# Design review: a minibinder against a RelE family toxin

The target was the RelE family toxin component of a toxin-antitoxin system.

Target sequence: MTYSNTLSRIERKQNMNYTVEFDSELLEQFPQEVHLAYKKTISKKIIEHLDHNFFRIKPVRTRSAKGIYEMKVNIDKKNYRIAFTLKKNHVFIFYISPNLQKIVFDKEVNKQIK

Starting binder sequence: SGFEIELDIEKLGPNELLATKYLRDSSGKETLRTIRIRRPYDDAESQLKIFNEIMKALGLDSEEDEPSEELVAQIEALFRLFREEIAKIQ

Structure prediction before any mutation:
Amino acid sequence: MTYSNTLSRIERKQNMNYTVEFDSELLEQFPQEVHLAYKKTISKKIIEHLDHNFFRIKPVRTRSAKGIYEMKVNIDKKNYRIAFTLKKNHVFIFYISPNLQKIVFDKEVNKQIK
Amino acid sequence: SGFEIELDIEKLGPNELLATKYLRDSSGKETLRTIRIRRPYDDAESQLKIFNEIMKALGLDSEEDEPSEELVAQIEALFRLFREEIAKIQ
Repeated sequence: MTYSNTLSRIERKQNMNYTVEFDSELLEQFPQEVHLAYKKTISKKIIEHLDHNFFRIKPVRTRSAKGIYEMKVNIDKKNYRIAFTLKKNHVFIFYISPNLQKIVFDKEVNKQIK
Repeated sequence: SGFEIELDIEKLGPNELLATKYLRDSSGKETLRTIRIRRPYDDAESQLKIFNEIMKALGLDSEEDEPSEELVAQIEALFRLFREEIAKIQ
């Protein structure tokens, strides 16, 4: 355990302490029984991208707001885009949509943030 | 397979970096840019913004749904260099 943790720390020395928060209404469109699994999947994918693949995190085009991003995520063999803010190391996920067209998704997000 | 990429990041202060970046693509076209970035670099938000500025300076920012294999390889190589350079200055 101790030696395994030490090796993991060395291999992830650029790993940040991320926090991931979900808007309380984010998953209301889905059955309650899947919410925990969906949150775990989304959290894992966001952390994976923050650690290894900034390319997959794209800014949302907004009129005035800054710091809003989107990425694709596969959940239950279906693809979605999620929108989130990133402040320091804190991720707040506030929107999910099956609309994979970037322009349409960005318009939907802009209606959410007003 | 024929591209070269290099990145050097120099810490100028807690909220300031000098990034010198070089790319020679498979056609032999070279880009060498030095940019000053006035941002912190010790959190994910700031690092994501810095990386995006560096990509843009090298012409690697793309809105395409399906980027070429070379573009993806270039960005992945840049990201590995970026993480190494950021680690050195922290």

All structures and effects on binding described here were computed by a predictive model, not measured in a laboratory.

## Trial 1: D43T/E45N

D43T/E45N was expected to weaken the complex with the target greatly. In the starting binder, Asp43 rested against target Lys88, while Glu45 lay along the target's Leu86, Lys87 and Lys88 and hydrogen-bonded to the Lys88 backbone. The variant could not be placed reliably on the target, so neither swap could be singled out. The starting design remained the running best.

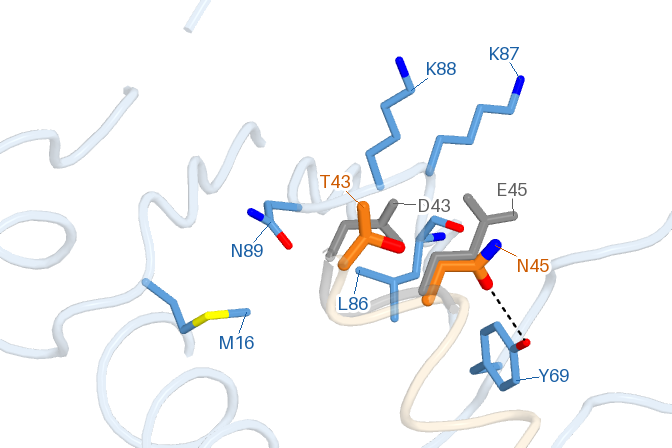
E45N and D43T near target Leu86, Lys87 and Lys88, with old side chains in gray, new ones in orange and target residues in blue. Throughout, dashed lines are the polar contacts of just the one model drawn; only those that persist from model to model count as bonds in the text.

## Trial 2: N52K/E84K

On this prediction, N52K/E84K would make binding stronger. Asn52, in the binder's first helix, had made no lasting contact, whereas Lys52 hydrogen-bonded to the backbone of target Phe54 and Ile57. Binder Leu48 also gained contact with that isoleucine. Lysine's length probably let its amino group reach carbonyls that asparagine could not. Binder position 84 stayed out of the interface, making N52K the likelier cause, though it was not tested alone. Both swaps were carried forward.

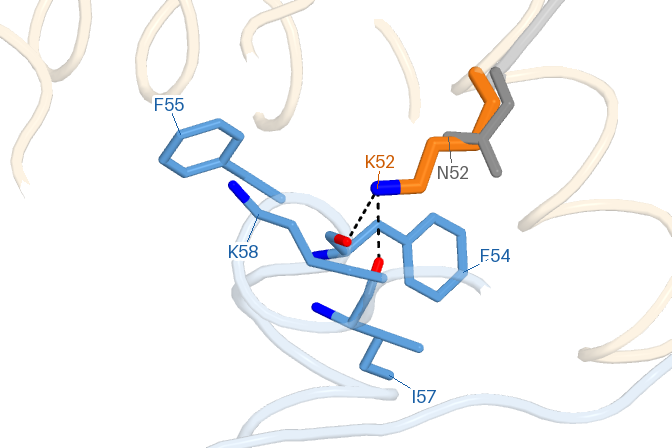
N52K beside target Phe54, Phe55, Ile57 and Lys58.

## Trial 3: A44I/E64Y

If A44I/E64Y went ahead, the running best was predicted to be the better binder by far. Binder Ala44 had nestled against target Tyr18 and Leu86, with its backbone bonded to Lys88 and Asn89, while the binder's loop residue Glu64 only grazed target Lys58. No dependable arrangement emerged for the variant. A branched isoleucine may have been too bulky for such a close backbone approach. Neither swap was kept.

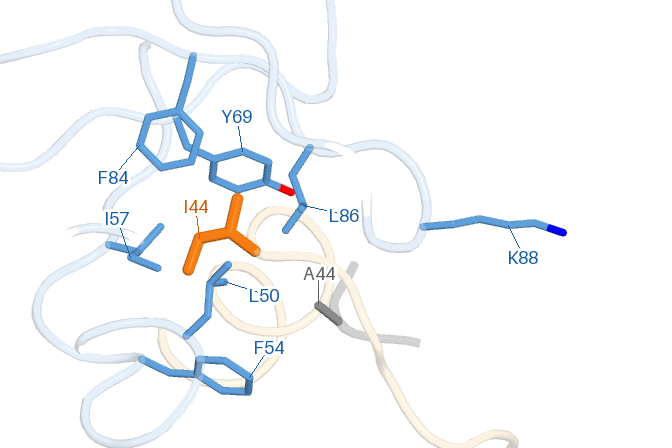
A44I, with the variant laid onto the earlier design's pose, near target Phe54, Leu86 and Lys88.

## Trial 4: D65E/F79Y

D65E/F79Y was expected to weaken the complex substantially. Binder Glu65 kept the loop's salt bridge to target Arg81 and added one to Lys72. In the binder's second helix, Tyr79 touched target Asp51, His52 and Phe54, as Phe79 had, and also bonded to the backbone of Leu50 and Asp51. These apparent gains did not explain the result, and the pair was dropped.

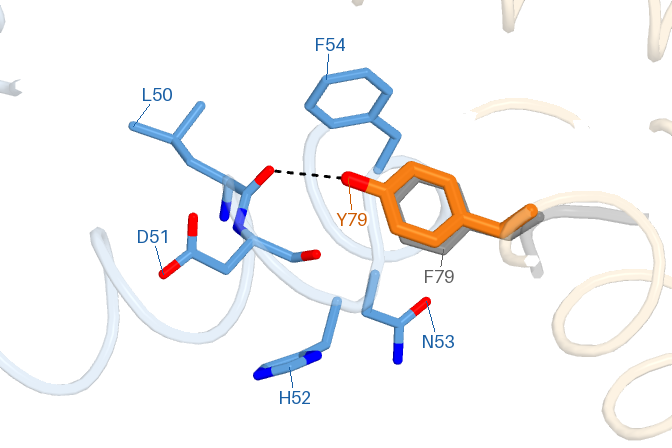
F79Y beside target Leu50, Asp51, His52 and Phe54.

## Trial 5: A44Y/E63W/P67W

As modelled, A44Y/E63W/P67W would make binding much weaker. Large aromatics replaced the binder's snugly placed Ala44 and two loop residues: Glu63, which had brushed target Arg61, and Pro67, which had leaned on target Phe55. The variant's position on the target was uncertain. Crowding at binder position 44 was again plausible, although removing the proline could also have altered the loop. The running best stood.

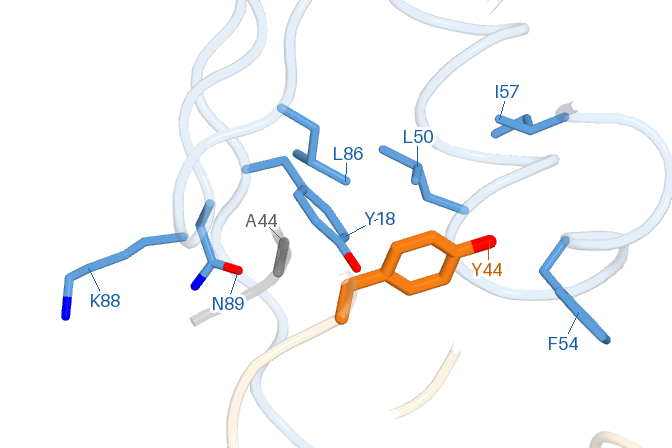
A44Y near target Tyr18, Leu86, Lys88 and Asn89.

## Trial 6: E45Y/L48W

Had E45Y/L48W gone ahead, the prediction left the running best much the better binder. Binder Leu48 had sat among target Phe54, Ile57 and Tyr69, a hydrophobic patch well suited to leucine, and binder Glu45 had held the backbone of target Lys88. No trustworthy complex was obtained. Tryptophan may have overfilled the patch, but its effect could not be separated from the tyrosine's. Both swaps were discarded.

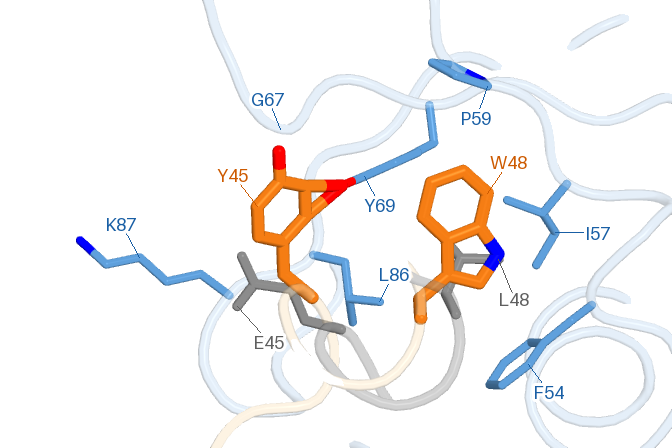
L48W and E45Y near target Phe54, Ile57, Tyr69 and Leu86.

## Trial 7: E76K/F79H

E76K/F79H was expected to strengthen the complex. Binder Lys76 lay against target Phe55, where Glu76 had made no stable contact. Binder His79 both touched target His52, Asn53 and Phe54 and hydrogen-bonded to their backbone, which suggested that a compact polar ring suited this stretch better than phenylalanine.

Elsewhere, the backbone of binder Glu64 bonded to target Lys58, binder Val72 met target Phe55 as binder Pro67 left it, and binder Arg83 stopped pressing on target Asp51. Either swap could have contributed, and both entered the running best.

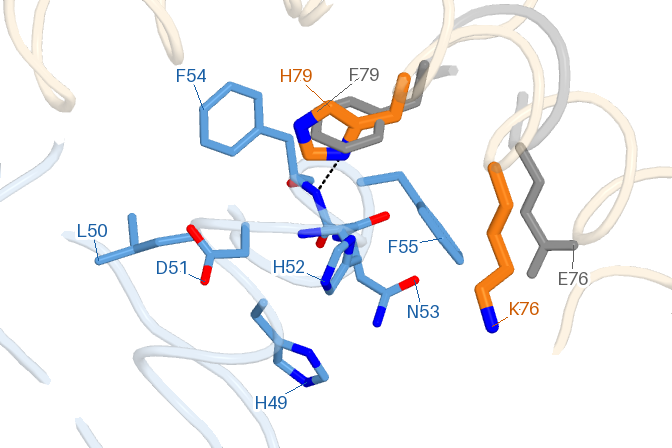
F79H and E76K beside target His52, Asn53, Phe54 and Phe55.

## Trial 8: K52F/H79L

On this prediction, K52F/H79L would make binding far weaker. Binder Phe52 touched target Ile57, Pro59 and Tyr69, and binder Leu79 touched target Asn53 and Phe54, but neither side chain could hydrogen-bond as its predecessor had. Binder Ala44 also lost its backbone bond to target Lys88, and binder Asp65 its packing against target Lys72. Hydrophobic contact seemed a poor substitute for bonds to the target's backbone. The pair was not kept.

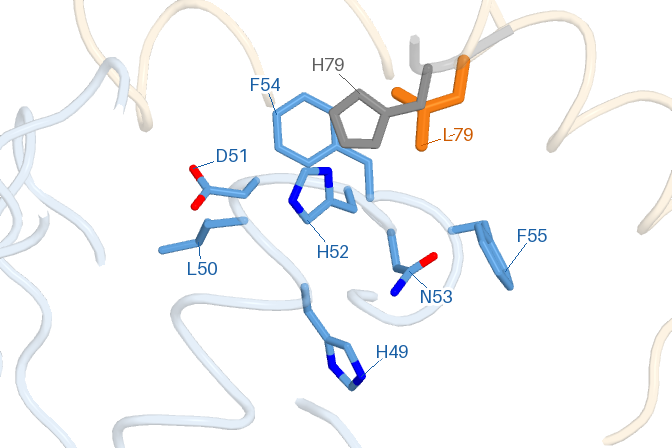
H79L beside target His52, Asn53 and Phe54.

## Trial 9: T20R/D42N/I75Q

If T20R/D42N/I75Q went ahead, the running best was predicted to be outperformed as a binder. Binder positions 20, in a strand, and 42, in a loop, had no persistent target contact before or after. Gln75 lay against target Phe55 just as Ile75 had, and binder Phe51 now reached that ring too. The backbone bond from binder Glu64 to target Lys58 disappeared, as did the packing of binder Asp65 against target Lys72. The contacts offered no clear cause for the gain. All three swaps were carried forward.

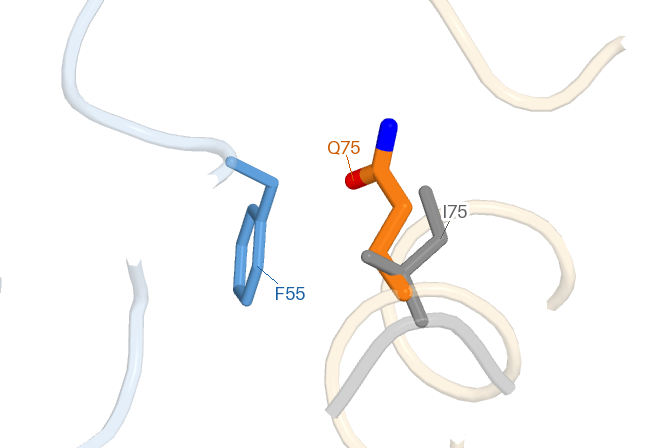
I75Q beside target Phe55.

## Trial 10: Y41G/D65E/H79Y

Y41G/D65E/H79Y was expected to weaken the complex severely. Binder Tyr79 bonded to the backbone of target Asp51, giving up histidine's bonds to His52, Asn53 and Phe54. Binder Glu65 traded the salt bridges with target Lys72 and Arg81 for a bond to the Lys102 backbone, and binder Lys76 came near the like charge of target Arg56. Binder Gly41 made no lasting contact but may have loosened its loop. Any of these could have mattered, and the running best was unchanged.

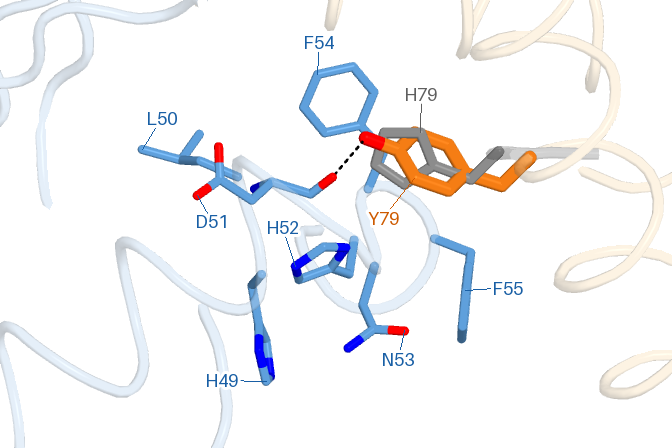
H79Y beside target Asp51, His52, Asn53 and Phe54.

## Trial 11: Q47L/F51R/D65S

By the model's estimate, Q47L/F51R/D65S would make binding much weaker. Binder Leu47 kept glutamine's contact with target Phe54, but Ser65 lost the salt bridges and only skimmed target Arg61. Binder Arg51 bonded to the backbone of target Phe54, Phe55 and Ile57 while binder Lys52 lost its bonds there, suggesting that the two cations competed for one site.

The binder also shifted, bringing its Ile9 onto target Phe54 and Phe55 and its Ala44 onto target Leu50, and taking its Glu45 off target Leu86. None of the swaps was retained.

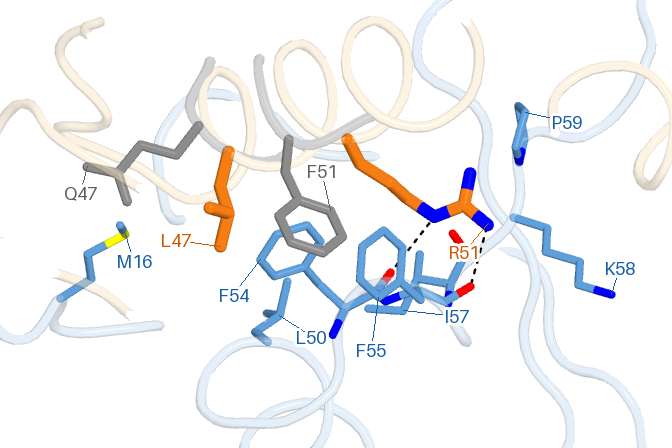
F51R and Q47L near target Phe54, Phe55, Ile57 and Lys58.

## Trial 12: E64D/V72T

With E64D/V72T in place, the running best was predicted to be roughly matched as a binder. Binder Asp64 made a backbone hydrogen bond to target Lys58, which Glu64 had only grazed, and binder Thr72 stayed as marginal to target Arg56 as valine had been. Binder Asp65 lost its salt bridge to target Lys72. These changes were either minor or offsetting, and the swaps were not adopted.

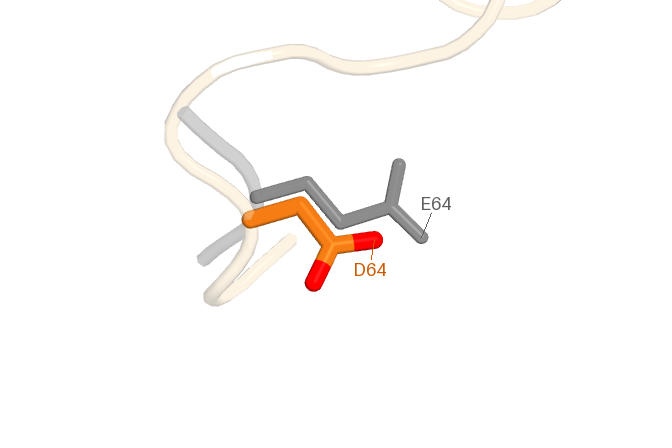
E64D, with no target residue near enough to be drawn.

## Trial 13: Y41F/E64D

Y41F/E64D was expected to leave the complex about as strong as before. Binder position 41 remained outside the interface, and Asp64 this time merely brushed target Lys58. Binder Arg83 regained its packing against target Asp51 without evident benefit. Together with the previous trial, this suggested that the length of the acid at binder position 64 mattered little. The running best stood.

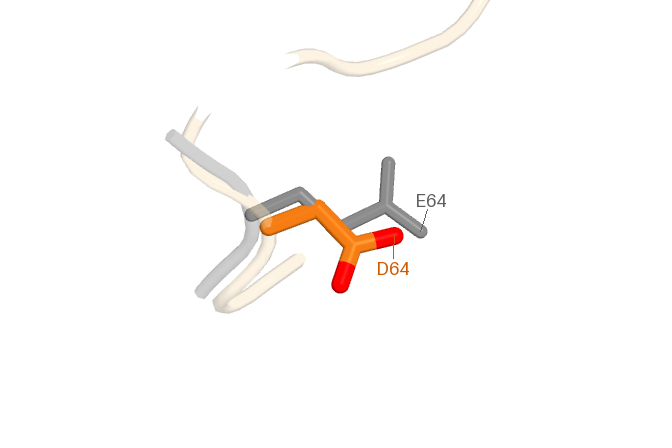
E64D, shown without target residues because none lay close enough.

## Trial 14: E45F/V72M/H79Y

On this prediction, E45F/V72M/H79Y would make binding far weaker. Binder Phe45 kept the backbone-to-backbone bond with target Lys88 and touched Tyr69, but lacked glutamate's side-chain bond. Binder Met72 hardly reached target Arg56. Binder Tyr79 bonded to the backbone of target Asp51 and His52, leaving that of Asn53 and Phe54.

Binder Glu64 gained a backbone bond to target Lys58 and binder Asp65 lost its bridge to target Lys72, an exchange tolerated in trial 12. Tyrosine was the recurring suspect, and the set was dropped.

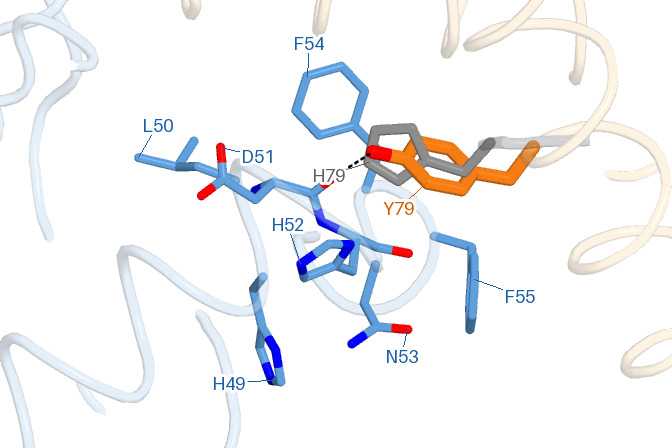
H79Y near target Asp51, His52, Phe54 and Phe55.

## Trial 15: L48F/Q90H

If L48F/Q90H went ahead, the running best was predicted to remain the better binder. Binder Phe48 touched target Phe54, Ile57 and Tyr69 as leucine had, and the binder's terminal residue 90 stayed uninvolved. However, binder Lys52 lost its bonds to the target backbone, and binder Ala44 came away from target Leu86. The larger ring probably preserved its own contacts at its neighbours' expense. Neither swap was kept.

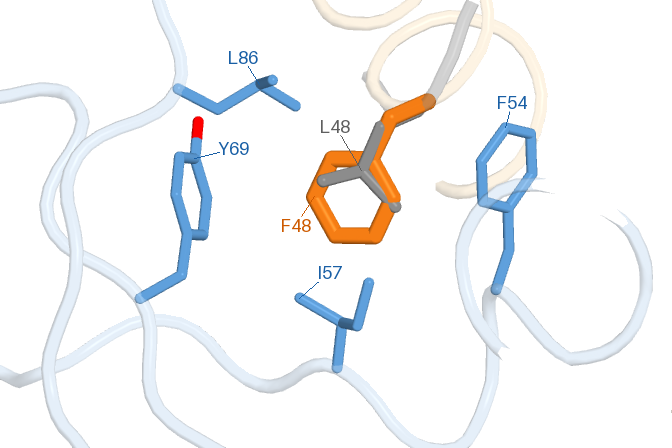
L48F among target Phe54, Ile57, Tyr69 and Leu86.

## Trial 16: E45R/H79N

E45R/H79N was expected to leave the strength of the complex essentially unchanged. Despite the charge reversal, binder Arg45 still lay against target Leu86 and Lys88 and kept the backbone-to-backbone bond. Binder Asn79 bonded to the backbone of target His52, Phe54 and Phe55, apparently doing much of histidine's job. The bridge from binder Asp65 to target Lys72 was lost. The pair looked tolerable but was not carried forward.

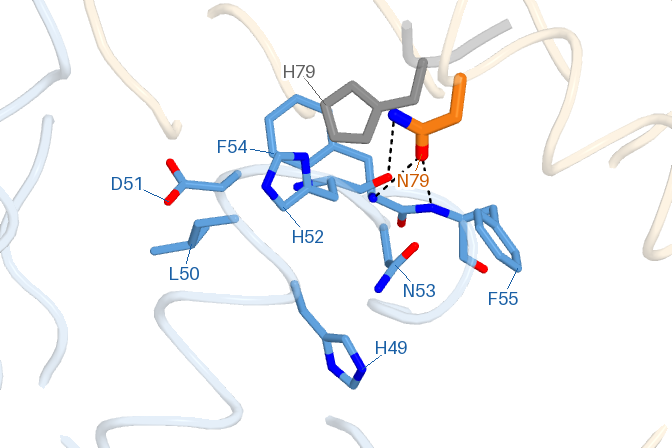
H79N beside target His52, Asn53, Phe54 and Phe55.

## Trial 17: V72M/H79Y

As computed, V72M/H79Y would make binding much weaker. Binder Met72 settled against target Phe55, and the binder's Glu64 and Asp65 changed contacts as in trial 14. Binder Tyr79 touched target Asp51, His52, Phe54 and Phe55 but bonded only to the Asp51 backbone. Tyrosine was never tested alone, yet it accompanied a large loss with varied partners. It was probably too long to bond to the backbone of target Phe54 as histidine and asparagine did. The swaps were discarded.

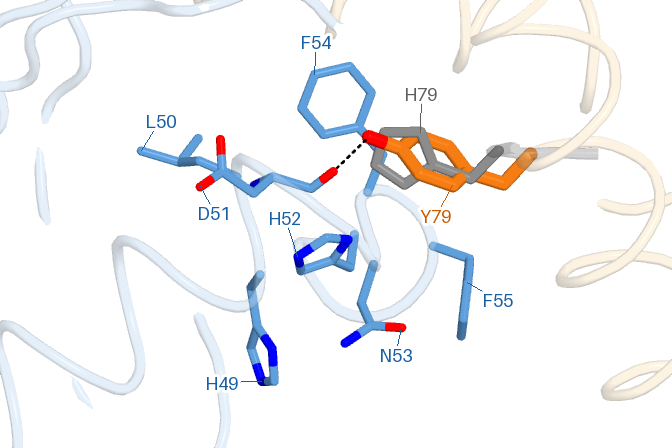
H79Y alongside target Asp51, His52, Phe54 and Phe55.

## Trial 18: D43S/K52I/I86N

Had D43S/K52I/I86N gone ahead, the running best was predicted to bind far better than the variant. Binder Ser43 kept contact with target Lys88, binder Asn86 just reached target Gln14, and binder Leu48 gained target Leu86. Binder Ile52 touched target Pro59 but forfeited lysine's bonds to Phe54 and Ile57. That loss, shared with trials 8, 11 and 15, was the likeliest cause. The running best was retained.

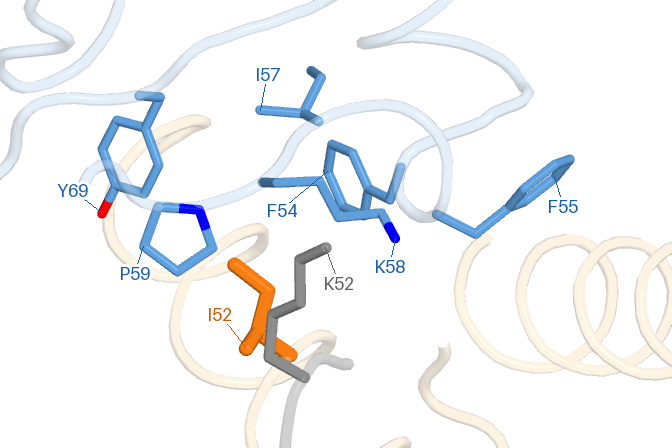
K52I near target Phe54, Ile57 and Pro59.

## Trial 19: D43P/Q75E

D43P/Q75E was expected to weaken the complex greatly. Binder Glu75 still rested on target Phe55, but Pro43 scarcely met target Lys88. Next to it, binder Ala44 lost target Tyr18, Leu86 and the backbone bond to Lys88. Binder Ser46 and Leu48 moved onto target Leu86, the serine also meeting Lys88. Proline's rigid backbone may have distorted the entry to the first helix, though a cost from the new charge could not be excluded. Neither swap was kept.

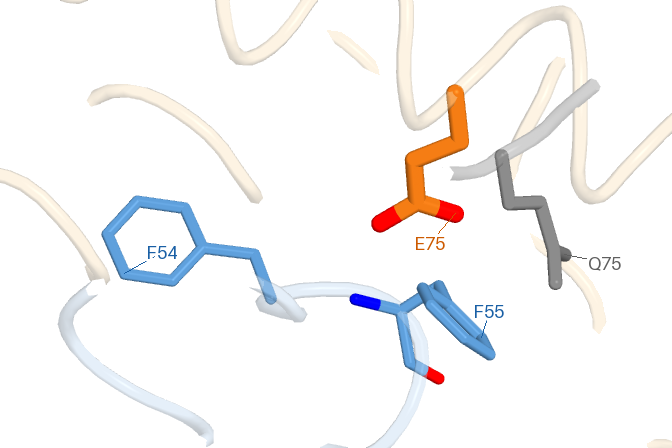
Q75E beside target Phe54 and Phe55.

## The design carrying T20R/D42N/N52K/I75Q/E76K/F79H/E84K

The overall best design combined the swaps of trials 2, 7 and 9. It was predicted to bind far better than the start, and its interface was modelled with confidence.

Final binder sequence: SGFEIELDIEKLGPNELLARKYLRDSSGKETLRTIRIRRPYNDAESQLKIFKEIMKALGLDSEEDEPSEELVAQQKALHRLFRKEIAKIQ

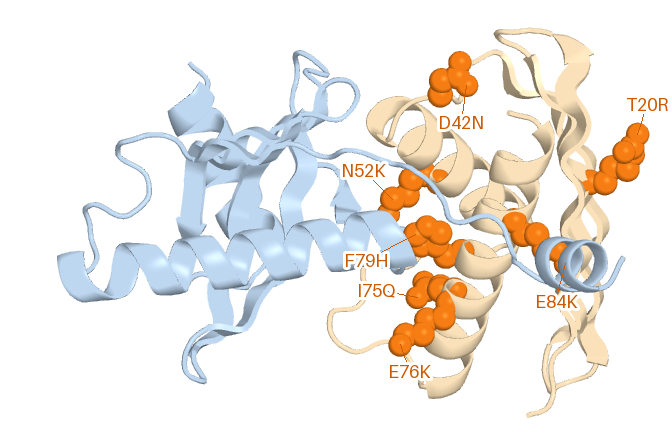
The whole final complex, with the target in pale blue, the binder in pale orange and side chains that differ from the start as orange spheres.

## What this target wants from a binder

The predictions favored polar side chains that hydrogen-bonded to the target's backbone between His52 and Ile57. Lysine served at binder position 52, and histidine at 79, where asparagine appeared to be a workable alternative. Variants with hydrophobic swaps at either position, tyrosine at 79 or arginine at 51 all fared much worse, although every trial combined swaps and individual effects remained inferences.

Around those bonds, the favored design covered target Phe54 with binder Gln47, Leu48, Phe51, His79 and Phe82, and target Phe55 with binder Phe51, Met55, Gln75 and Lys76. Long polar side chains could evidently supply some of that packing. Leucine seemed to fit binder position 48 better than larger aromatics.

At target Leu86 to Asn89, the predictions favored close backbone pairing, with a small alanine at binder position 44 and no proline at 43. Binder position 45 accepted glutamate or arginine, whereas variants with asparagine or an aromatic there did poorly. Aspartate was preferred at binder position 65, bridging to target Arg81, while its bridge to target Lys72 appeared dispensable. Across these sites, the predictions favored preserving the bonds to the target's backbone over adding bulk.